# Fitting a nanobody to a helical face of Tai4

The target was a Tai4 family T6SS amidase immunity protein from an unclassified Pantoea, possibly a single domain of it. The site posed a problem of mixed chemistry: its helices displayed greasy side chains among serines and charges of both signs. Covering a hydrophobic patch generally favors binding, but stripping water from a polar neighbor costs energy unless the binder supplies a new partner.

Target sequence: MFSNWLLNRCAGKVSSDKAFTDDAFKSASVWLEASHLPVDAFSEGDRLIDDYLKMDLTGSIAGNFGMLKCTLLSQCQDAETVYRKYSASHEPD

Starting nanobody, a VHH of 114 residues: DVQLQESGGGLVQAGGSLRLSCAASGSIDSIYIIGWWRQAPGKEREFVARILFTGSIRLADSVKGRFTISIDSAENTLALQMNRLKPEDTAVYYCFADLDRHYWGQGTQVTVSS

Predicted starting complex, target first:
């Protein structure tokens, strides 16, 4: 559930299309409601998203690679660490 | 950007009531999650109540039956009606909004004397 929130939340931040962004943020909010994690988990998640989106994926292929960053983030160890930190000691919000 | 400003905090005796308000600078109807969190001295911030964009309401078990959360779309404000207040409800109460990121108000102090 937290990885799904991260992916949808991140996707909304990388898009310039308003309809897609609204859909992505609403979808993320539904995953947030289902997760029963405290709001602080999602505040750390937003910080983690911002850190990942700041990466410069320099290489031979030009592009921002926002969606690649989002998929890497949603599956990364940093995301699992945030999940475990808050799932062990939380009450639902 | 959304700016949130809480009001309505104060000192009240146990068993009393308070109504908190949170004014939002942007349209409250476009906010995906809006609600109240609180933090007592030396404790972590804890959930109180929130409204999802679907209209779904959740309250913490510790306040269920005593607190009511509502949106006034005409005034563009979020409200928290707090009844049968207890000393353990003493905290700084923060308005929270989730949109493109998390937005927090500055907080309003609620003190419940025994």
């Amino acid at each position: 559930m937290f990885s799904n929130w991260l992916l949808n939340r991140c996707a909304g931040k990388v898009s310039s299309d308003k309809a897609f962004t609204d859909d992505a943020f609403k979808s993320a909010s539904v995953w947030l409601e289902a997760s029963h994690l405290p709001v602080d988990a999602f505040s750390e998640g937003d910080r983690l998203i911002d850190d990942y989106l700041k990466m410069d994926l320099t290489g031979s292929i030009a592009g921002n690679f926002g969606m690649l960053k989002c998929t890497l983030l949603s599956q990364c160890q940093d995301a699992e660490t945030v999940y475990r930190k808050y799932s062990a000691s939380h009450e639902p919000d | 950007d959304v700016q949130l400003q809480e009001s309505g905090g104060g000192l009240v005796q146990a068993g009393g009531s308070l109504r908190l308000s949170c004014a939002a600078s942007g349209s409250i109807d476009s906010i995906y999650i809006i609600g109240w969190w609180r933090q007592a001295p030396g404790k972590e911030r804890e959930f109180v109540a929130r409204i999802l964009f679907t209209g779904s309401i959740r309250l913490a078990d510790s306040v269920k039956g005593r607190f009511t959360i509502s949106i006034d779309s005409a005034e563009n404000t979020l409200a928290l009606q707090m009844n049968r207040l207890k000393p353990e409800d003493t905290a700084v109460y923060y308005c929270f909004a989730d949109l493109d990121r998390h937005y927090w108000g500055q907080g309003t102090q609620v003190t419940v004397s025994s």

All structures and binding outcomes described here were computed, not measured. Residues are numbered sequentially along each chain, without an antibody numbering scheme. Each mutant carried one edit to the binder and was compared with the parent sequence, meaning the best design up to that point.

## 1. H102F

Binder H102, in CDR3, lay against target F42 and S43 and hydrogen-bonded to the serine. The predictions made H102F a likely improvement, and it entered the parent sequence.

Phenylalanine gave up the hydrogen bond but kept both neighbors and also reached target L32 and V39. Covering this hydrophobic patch probably outweighed the lost bond, as well as the contacts that binder W37, F47 and R58 stopped making with target D93.

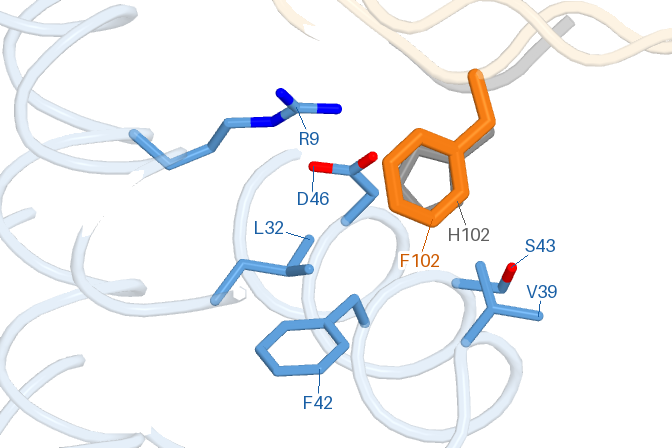
H102F near target L32, V39, F42 and S43, with the old side chain gray, the new one orange and target residues blue. Dashes in these pictures mark polar contacts in a single prediction; the text follows the consensus of the predictions, so the two can differ.

## 2. Y32I

Binder Y32, in CDR1, touched target D22, F25 and K26, with a hydrogen bond to D22. Carrying Y32I, the binder was predicted to attach about as firmly as before, so tyrosine stayed.

Isoleucine retained F25 and K26 but let go of D22, while binder F53 lost target V30. The bond to D22 was apparently worth little, as is common where water competes for the same groups.

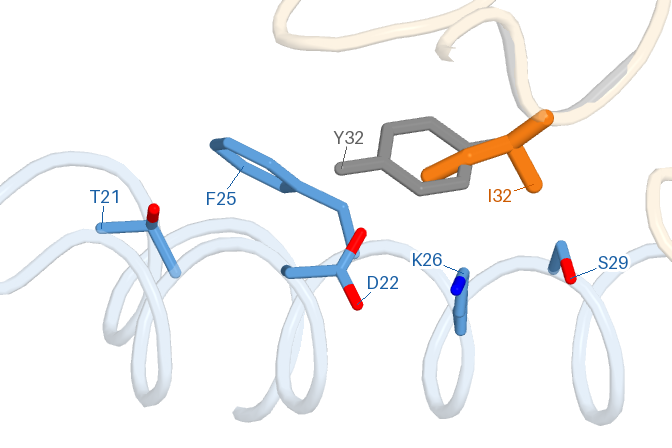
Y32I beside target D22, F25 and K26.

## 3. F102I

Binder F102 spanned target L32, V39, F42 and S43. Set against the parent sequence, the F102I mutant was a weaker predicted binder and was dropped.

Isoleucine reached only V39 and F42, and a new contact between binder W37 and target P38 did not compensate. Hydrophobicity alone seemed insufficient: a short, branched side chain covered less of the patch than a ring.

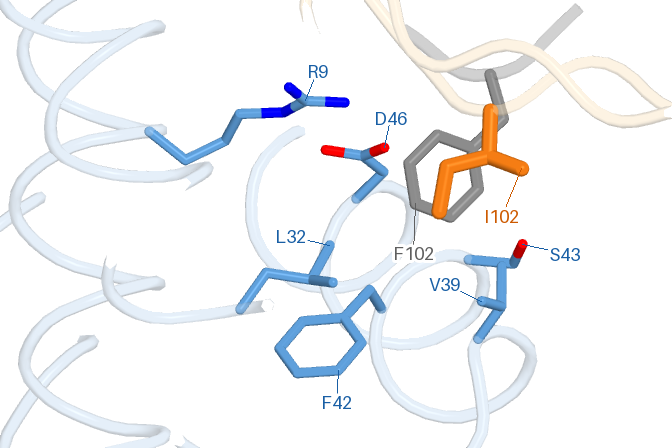
F102I with target L32, V39, F42 and S43.

## 4. F102R

This edit put a long, charged side chain in place of the binder ring that lay on target L32, V39, F42 and S43. F102R was a likely setback in the modelling and was not kept.

Arginine touched V39, F42 and S43 and restored a hydrogen bond to S43, but missed L32. Elsewhere contacts shifted, and binder R58 lost a salt bridge to target E33. A serine hydrogen bond was probably poor payment for placing a charge on a greasy surface.

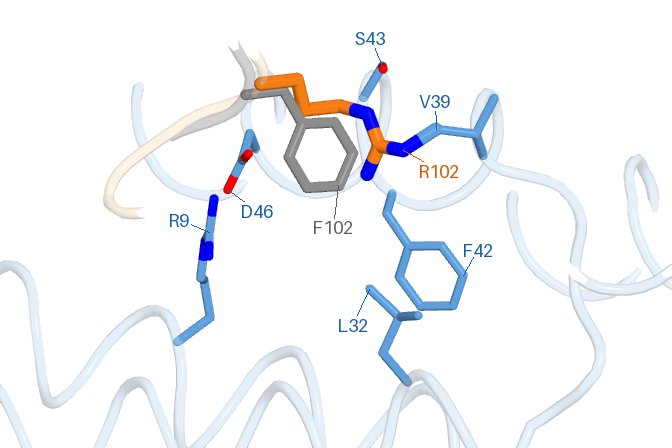
F102R among target L32, V39, F42 and S43.

## 5. Y32L

Leucine replaced the binder tyrosine that contacted target F25 and K26 and bonded to D22. With Y32L, attachment was expected to be about equally firm, and the parent sequence stood.

Like isoleucine, leucine kept F25 and K26 and released D22. Binder I33 also lost target S29, and binder F102 lost target L32. The result again suggested that an aliphatic side chain could do most of the tyrosine's job.

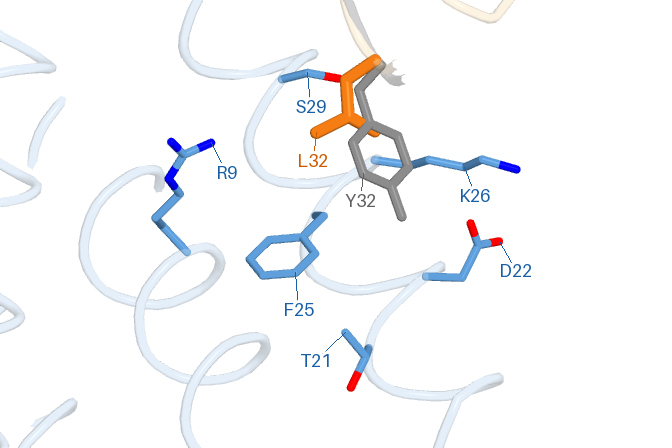
Y32L next to target D22, F25 and K26.

## 6. F102L

Leucine was substituted for binder F102, the ring over target L32, V39, F42 and S43. The F102L mutant was computed to bind more weakly than the parent sequence, so phenylalanine remained.

Leucine held F42 and S43 but lost L32 and V39. Backbone hydrogen bonds appeared from this residue to target D46 and from binder L99 to target R9, without rescuing the mutant. Of the residues tried at 102, only phenylalanine covered the whole patch, the likeliest reason for its advantage.

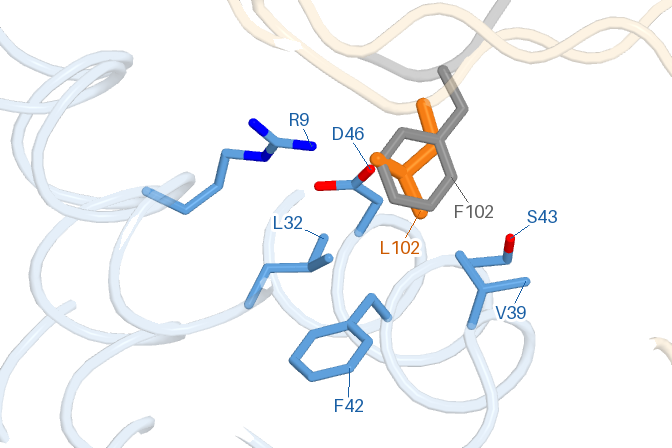
F102L with target L32, V39, F42, S43 and D46.

## 7. S30T

Binder S30, in CDR1, only grazed target D22. S30T was predicted to be a wash and was not adopted.

Threonine made no consistent contact with the target. At the rim of the interface, its extra methyl group probably had nothing to cover.

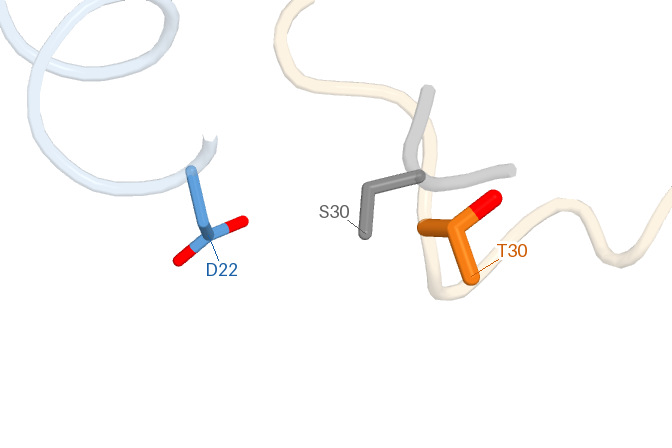
S30T near target D22.

## 8. Y32H

Binder Y32, still resting on target F25 and K26 and bonded to D22, was exchanged for a smaller polar ring. Carrying Y32H, the binder was predicted to attach more firmly, and this mutant became the parent sequence.

Histidine kept F25 and K26, left D22, and both touched and hydrogen-bonded to target S29. Binder F96 lost target V39. Isoleucine and leucine had also left D22, with no benefit, so the new link to S29 was the most plausible source of the gain.

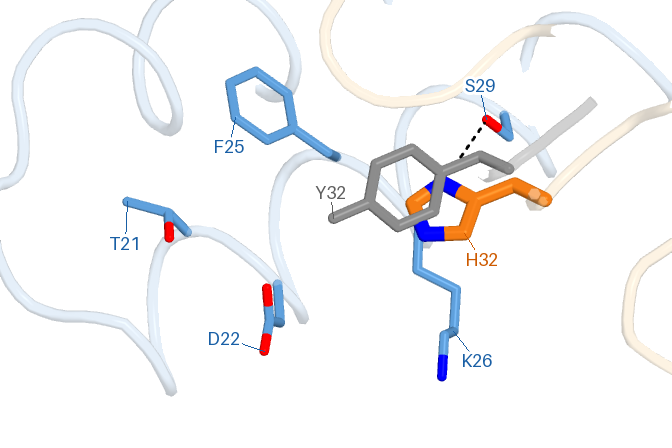
Y32H with target D22, F25, K26 and S29.

## 9. L52K

Binder L52, in CDR2, leaned on target E33. Against the parent sequence, L52K gave a far weaker predicted binder and was discarded.

Lysine still touched E33 but formed no salt bridge. Binder I33 gained contact with E33, while binder D98 lost a hydrogen bond to target S29. Binder R50 and R58 were already beside that glutamate, so the lysine may have crowded like charges together while shedding water for no return.

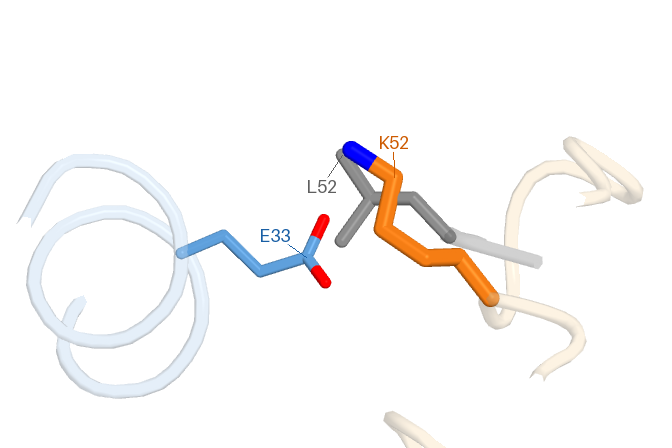
L52K beside target E33.

## 10. H32E

Binder H32 sat against target F25, K26 and S29, hydrogen-bonding to the serine. H32E was a predicted setback, and histidine was retained.

Glutamate touched the same residues but lacked the bond and brought a negative charge close to target D22. Binder D98 lost its own bond to S29. Repulsion and these lost bonds probably outweighed the backbone hydrogen bonds that binder L99 and D100 gained to target R9.

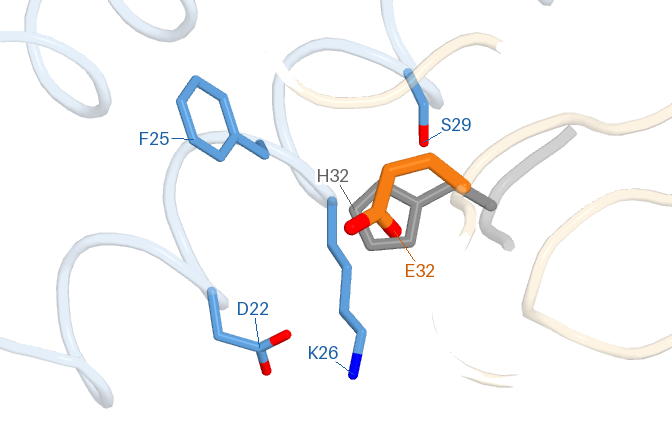
H32E among target D22, F25, K26 and S29.

## 11. R58K

Binder R58, in CDR2, formed a salt bridge with target E33. With R58K, the binder was expected to hold on about as firmly, leaving the parent sequence unchanged.

Lysine merely brushed target E33 and D93. The bridge seemed dispensable, perhaps because binder R50 also paired with E33 and the edit preserved the positive charge.

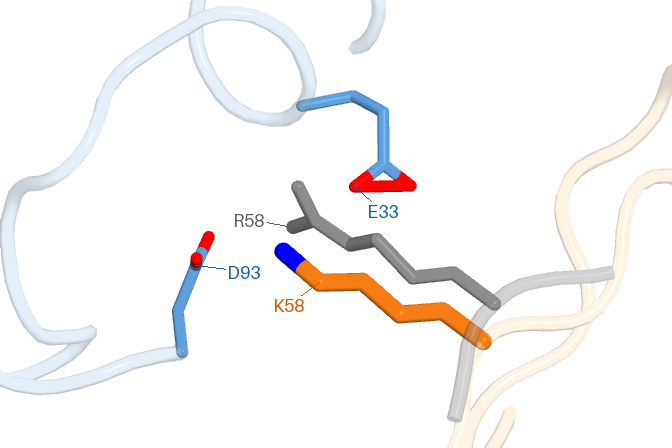
R58K with target E33 and D93.

## 12. H32R

Arginine replaced the binder histidine that touched target F25 and K26 and bonded to S29. The H32R mutant was modelled as a far weaker binder than the parent sequence and was rejected.

Arginine kept F25 and K26 and made a salt bridge with target D22, yet it left S29, and binder D98 lost its bond to that serine too. Several contacts gained elsewhere did not offset this. Both charges had now fared worse than histidine, suggesting that a compact partner for S29 mattered more than complementing D22.

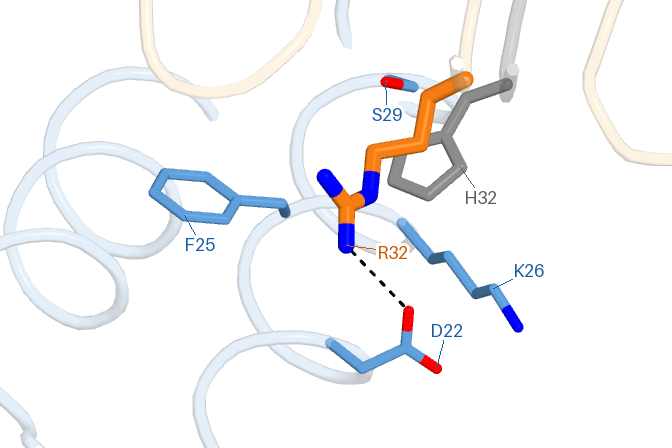
H32R with target D22, F25, K26 and S29.

## 13. L99F

Binder L99, in CDR3, made only glancing contact with target R9 and F25. The predictions marked L99F as a likely setback, so leucine stayed.

Phenylalanine engaged those residues no more closely, and binder D98 lost its hydrogen bond to target S29. The ring may have disturbed the loop, although its own contacts did not explain the result.

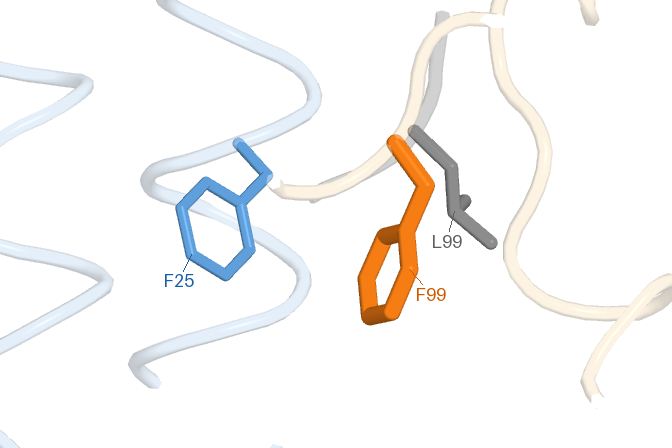
L99F near target F25.

## 14. L99R

The same binder leucine, at the fringe of target R9 and F25, was changed to arginine. Carrying L99R, the binder was predicted to attach with similar firmness, and the edit was not taken up.

Arginine also just skimmed R9 and F25. This side chain probably faced mostly into water, where a flexible charged group costs little.

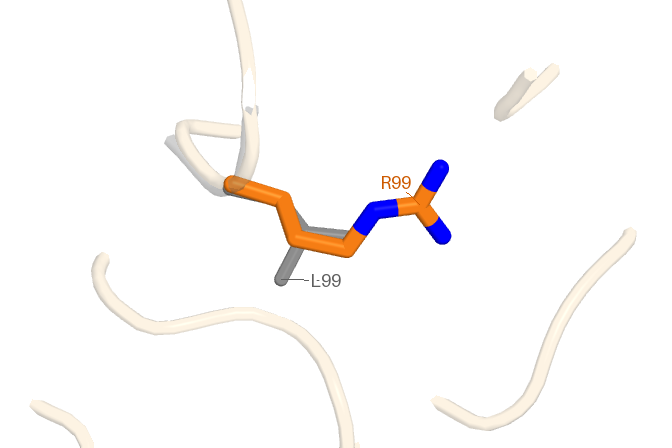
L99R, with no target residue close enough to be drawn.

## 15. L52F

Binder L52, whose target contact was E33, was enlarged to an aromatic ring. The L52F mutant was a stronger predicted binder than the parent sequence and replaced it.

Phenylalanine kept E33 and extended to target S29 and V30. Binder R50 no longer pressed against E33 but retained its salt bridge. The broad, uncharged ring probably covered helix surface that neither leucine nor lysine had reached.

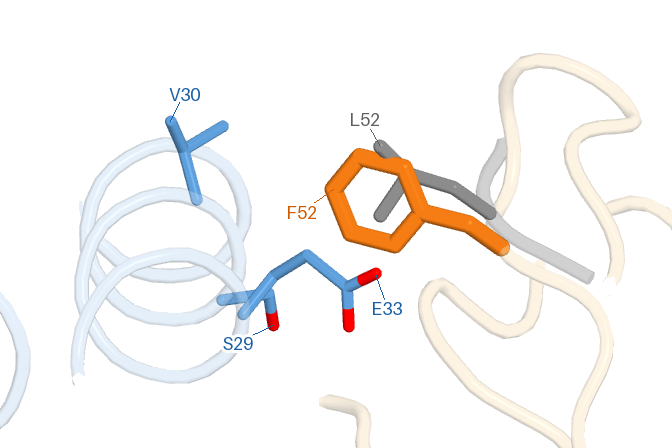
L52F against target S29, V30 and E33.

## 16. D100P

Binder D100, in CDR3, rested against target F25. D100P was predicted to be a large setback and was not carried forward.

Proline kept F25 and added a backbone hydrogen bond to target R9. Binder F53 gained target S29 and binder F96 gained target V39, while binder F102 lost target L32. These shifts hardly explained so large a decline. Proline may have strained the loop, or the negative charge near target R9 may have been missed.

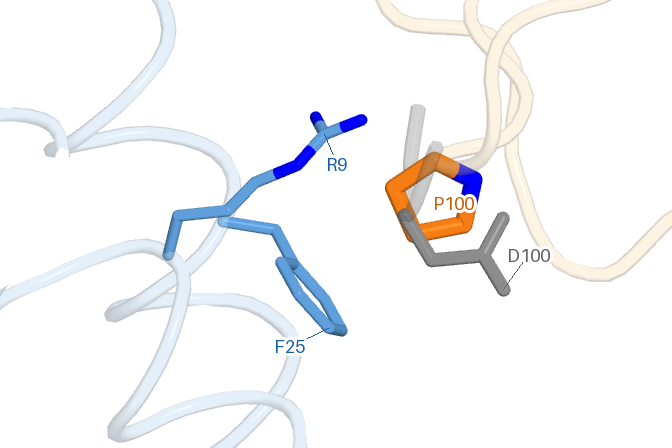
D100P with target R9 and F25.

## 17. D98S

Binder D98, in CDR3, formed a salt bridge with target R9 and a hydrogen bond with target S29. With D98S, the binder was expected to attach far less firmly, so aspartate was kept.

Serine hardly reached either partner, and renewed contact between binder F96 and target V39 did not make up for it. The carboxylate had probably anchored the loop by satisfying both polar groups at once.

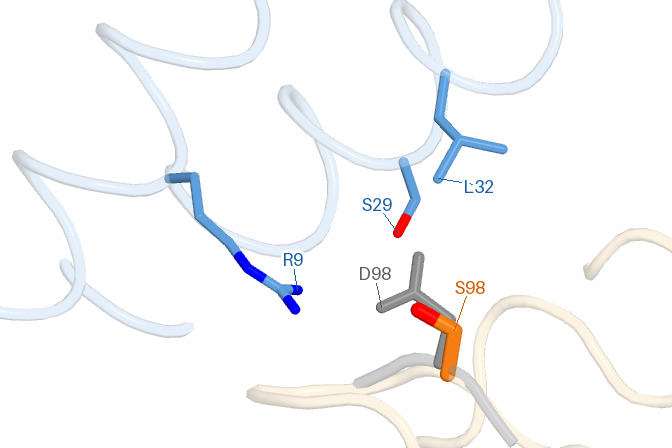
D98S near target R9, S29 and L32.

## The resulting design

The best design carried Y32H+L52F+H102F. It was predicted to bind far better than the starting nanobody, with moderate confidence in the modelled interface.

Final sequence: DVQLQESGGGLVQAGGSLRLSCAASGSIDSIHIIGWWRQAPGKEREFVARIFFTGSIRLADSVKGRFTISIDSAENTLALQMNRLKPEDTAVYYCFADLDRFYWGQGTQVTVSS

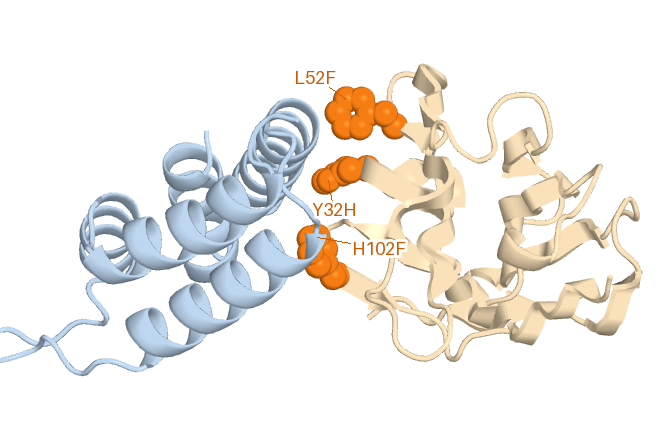
The whole final complex, with the target pale blue, the binder pale orange and the side chains that differ from the start as orange spheres.

## What this target wants from a binder

The predictions favored broad hydrophobic rings at two binder positions: phenylalanine at 102, over target L32, V39 and F42, and phenylalanine at 52, along target S29, V30 and E33. They also favored precise polar partners. Histidine at binder 32 lay on target F25 and K26 while bonding to S29, and aspartate at binder 98 linked target R9 and S29.

Around this core, binder R50 paired with target E33, R45 with target D40, and F53 touched target K26 and V30, while binder W37 and W104 met target V39. These residues were never edited, so their importance remained untested. Binder positions 30, 58 and 99 tolerated threonine, lysine and arginine respectively, without predicted gain.

The predictions disfavored aliphatic or arginine replacements at binder 102, either charge at 32, lysine at 52, serine at 98, phenylalanine at 99 and proline at 100. A nearby opposite charge was not reason enough to add a charged residue. The favored designs covered the target's greasy patches while keeping its R9 and S29 paired.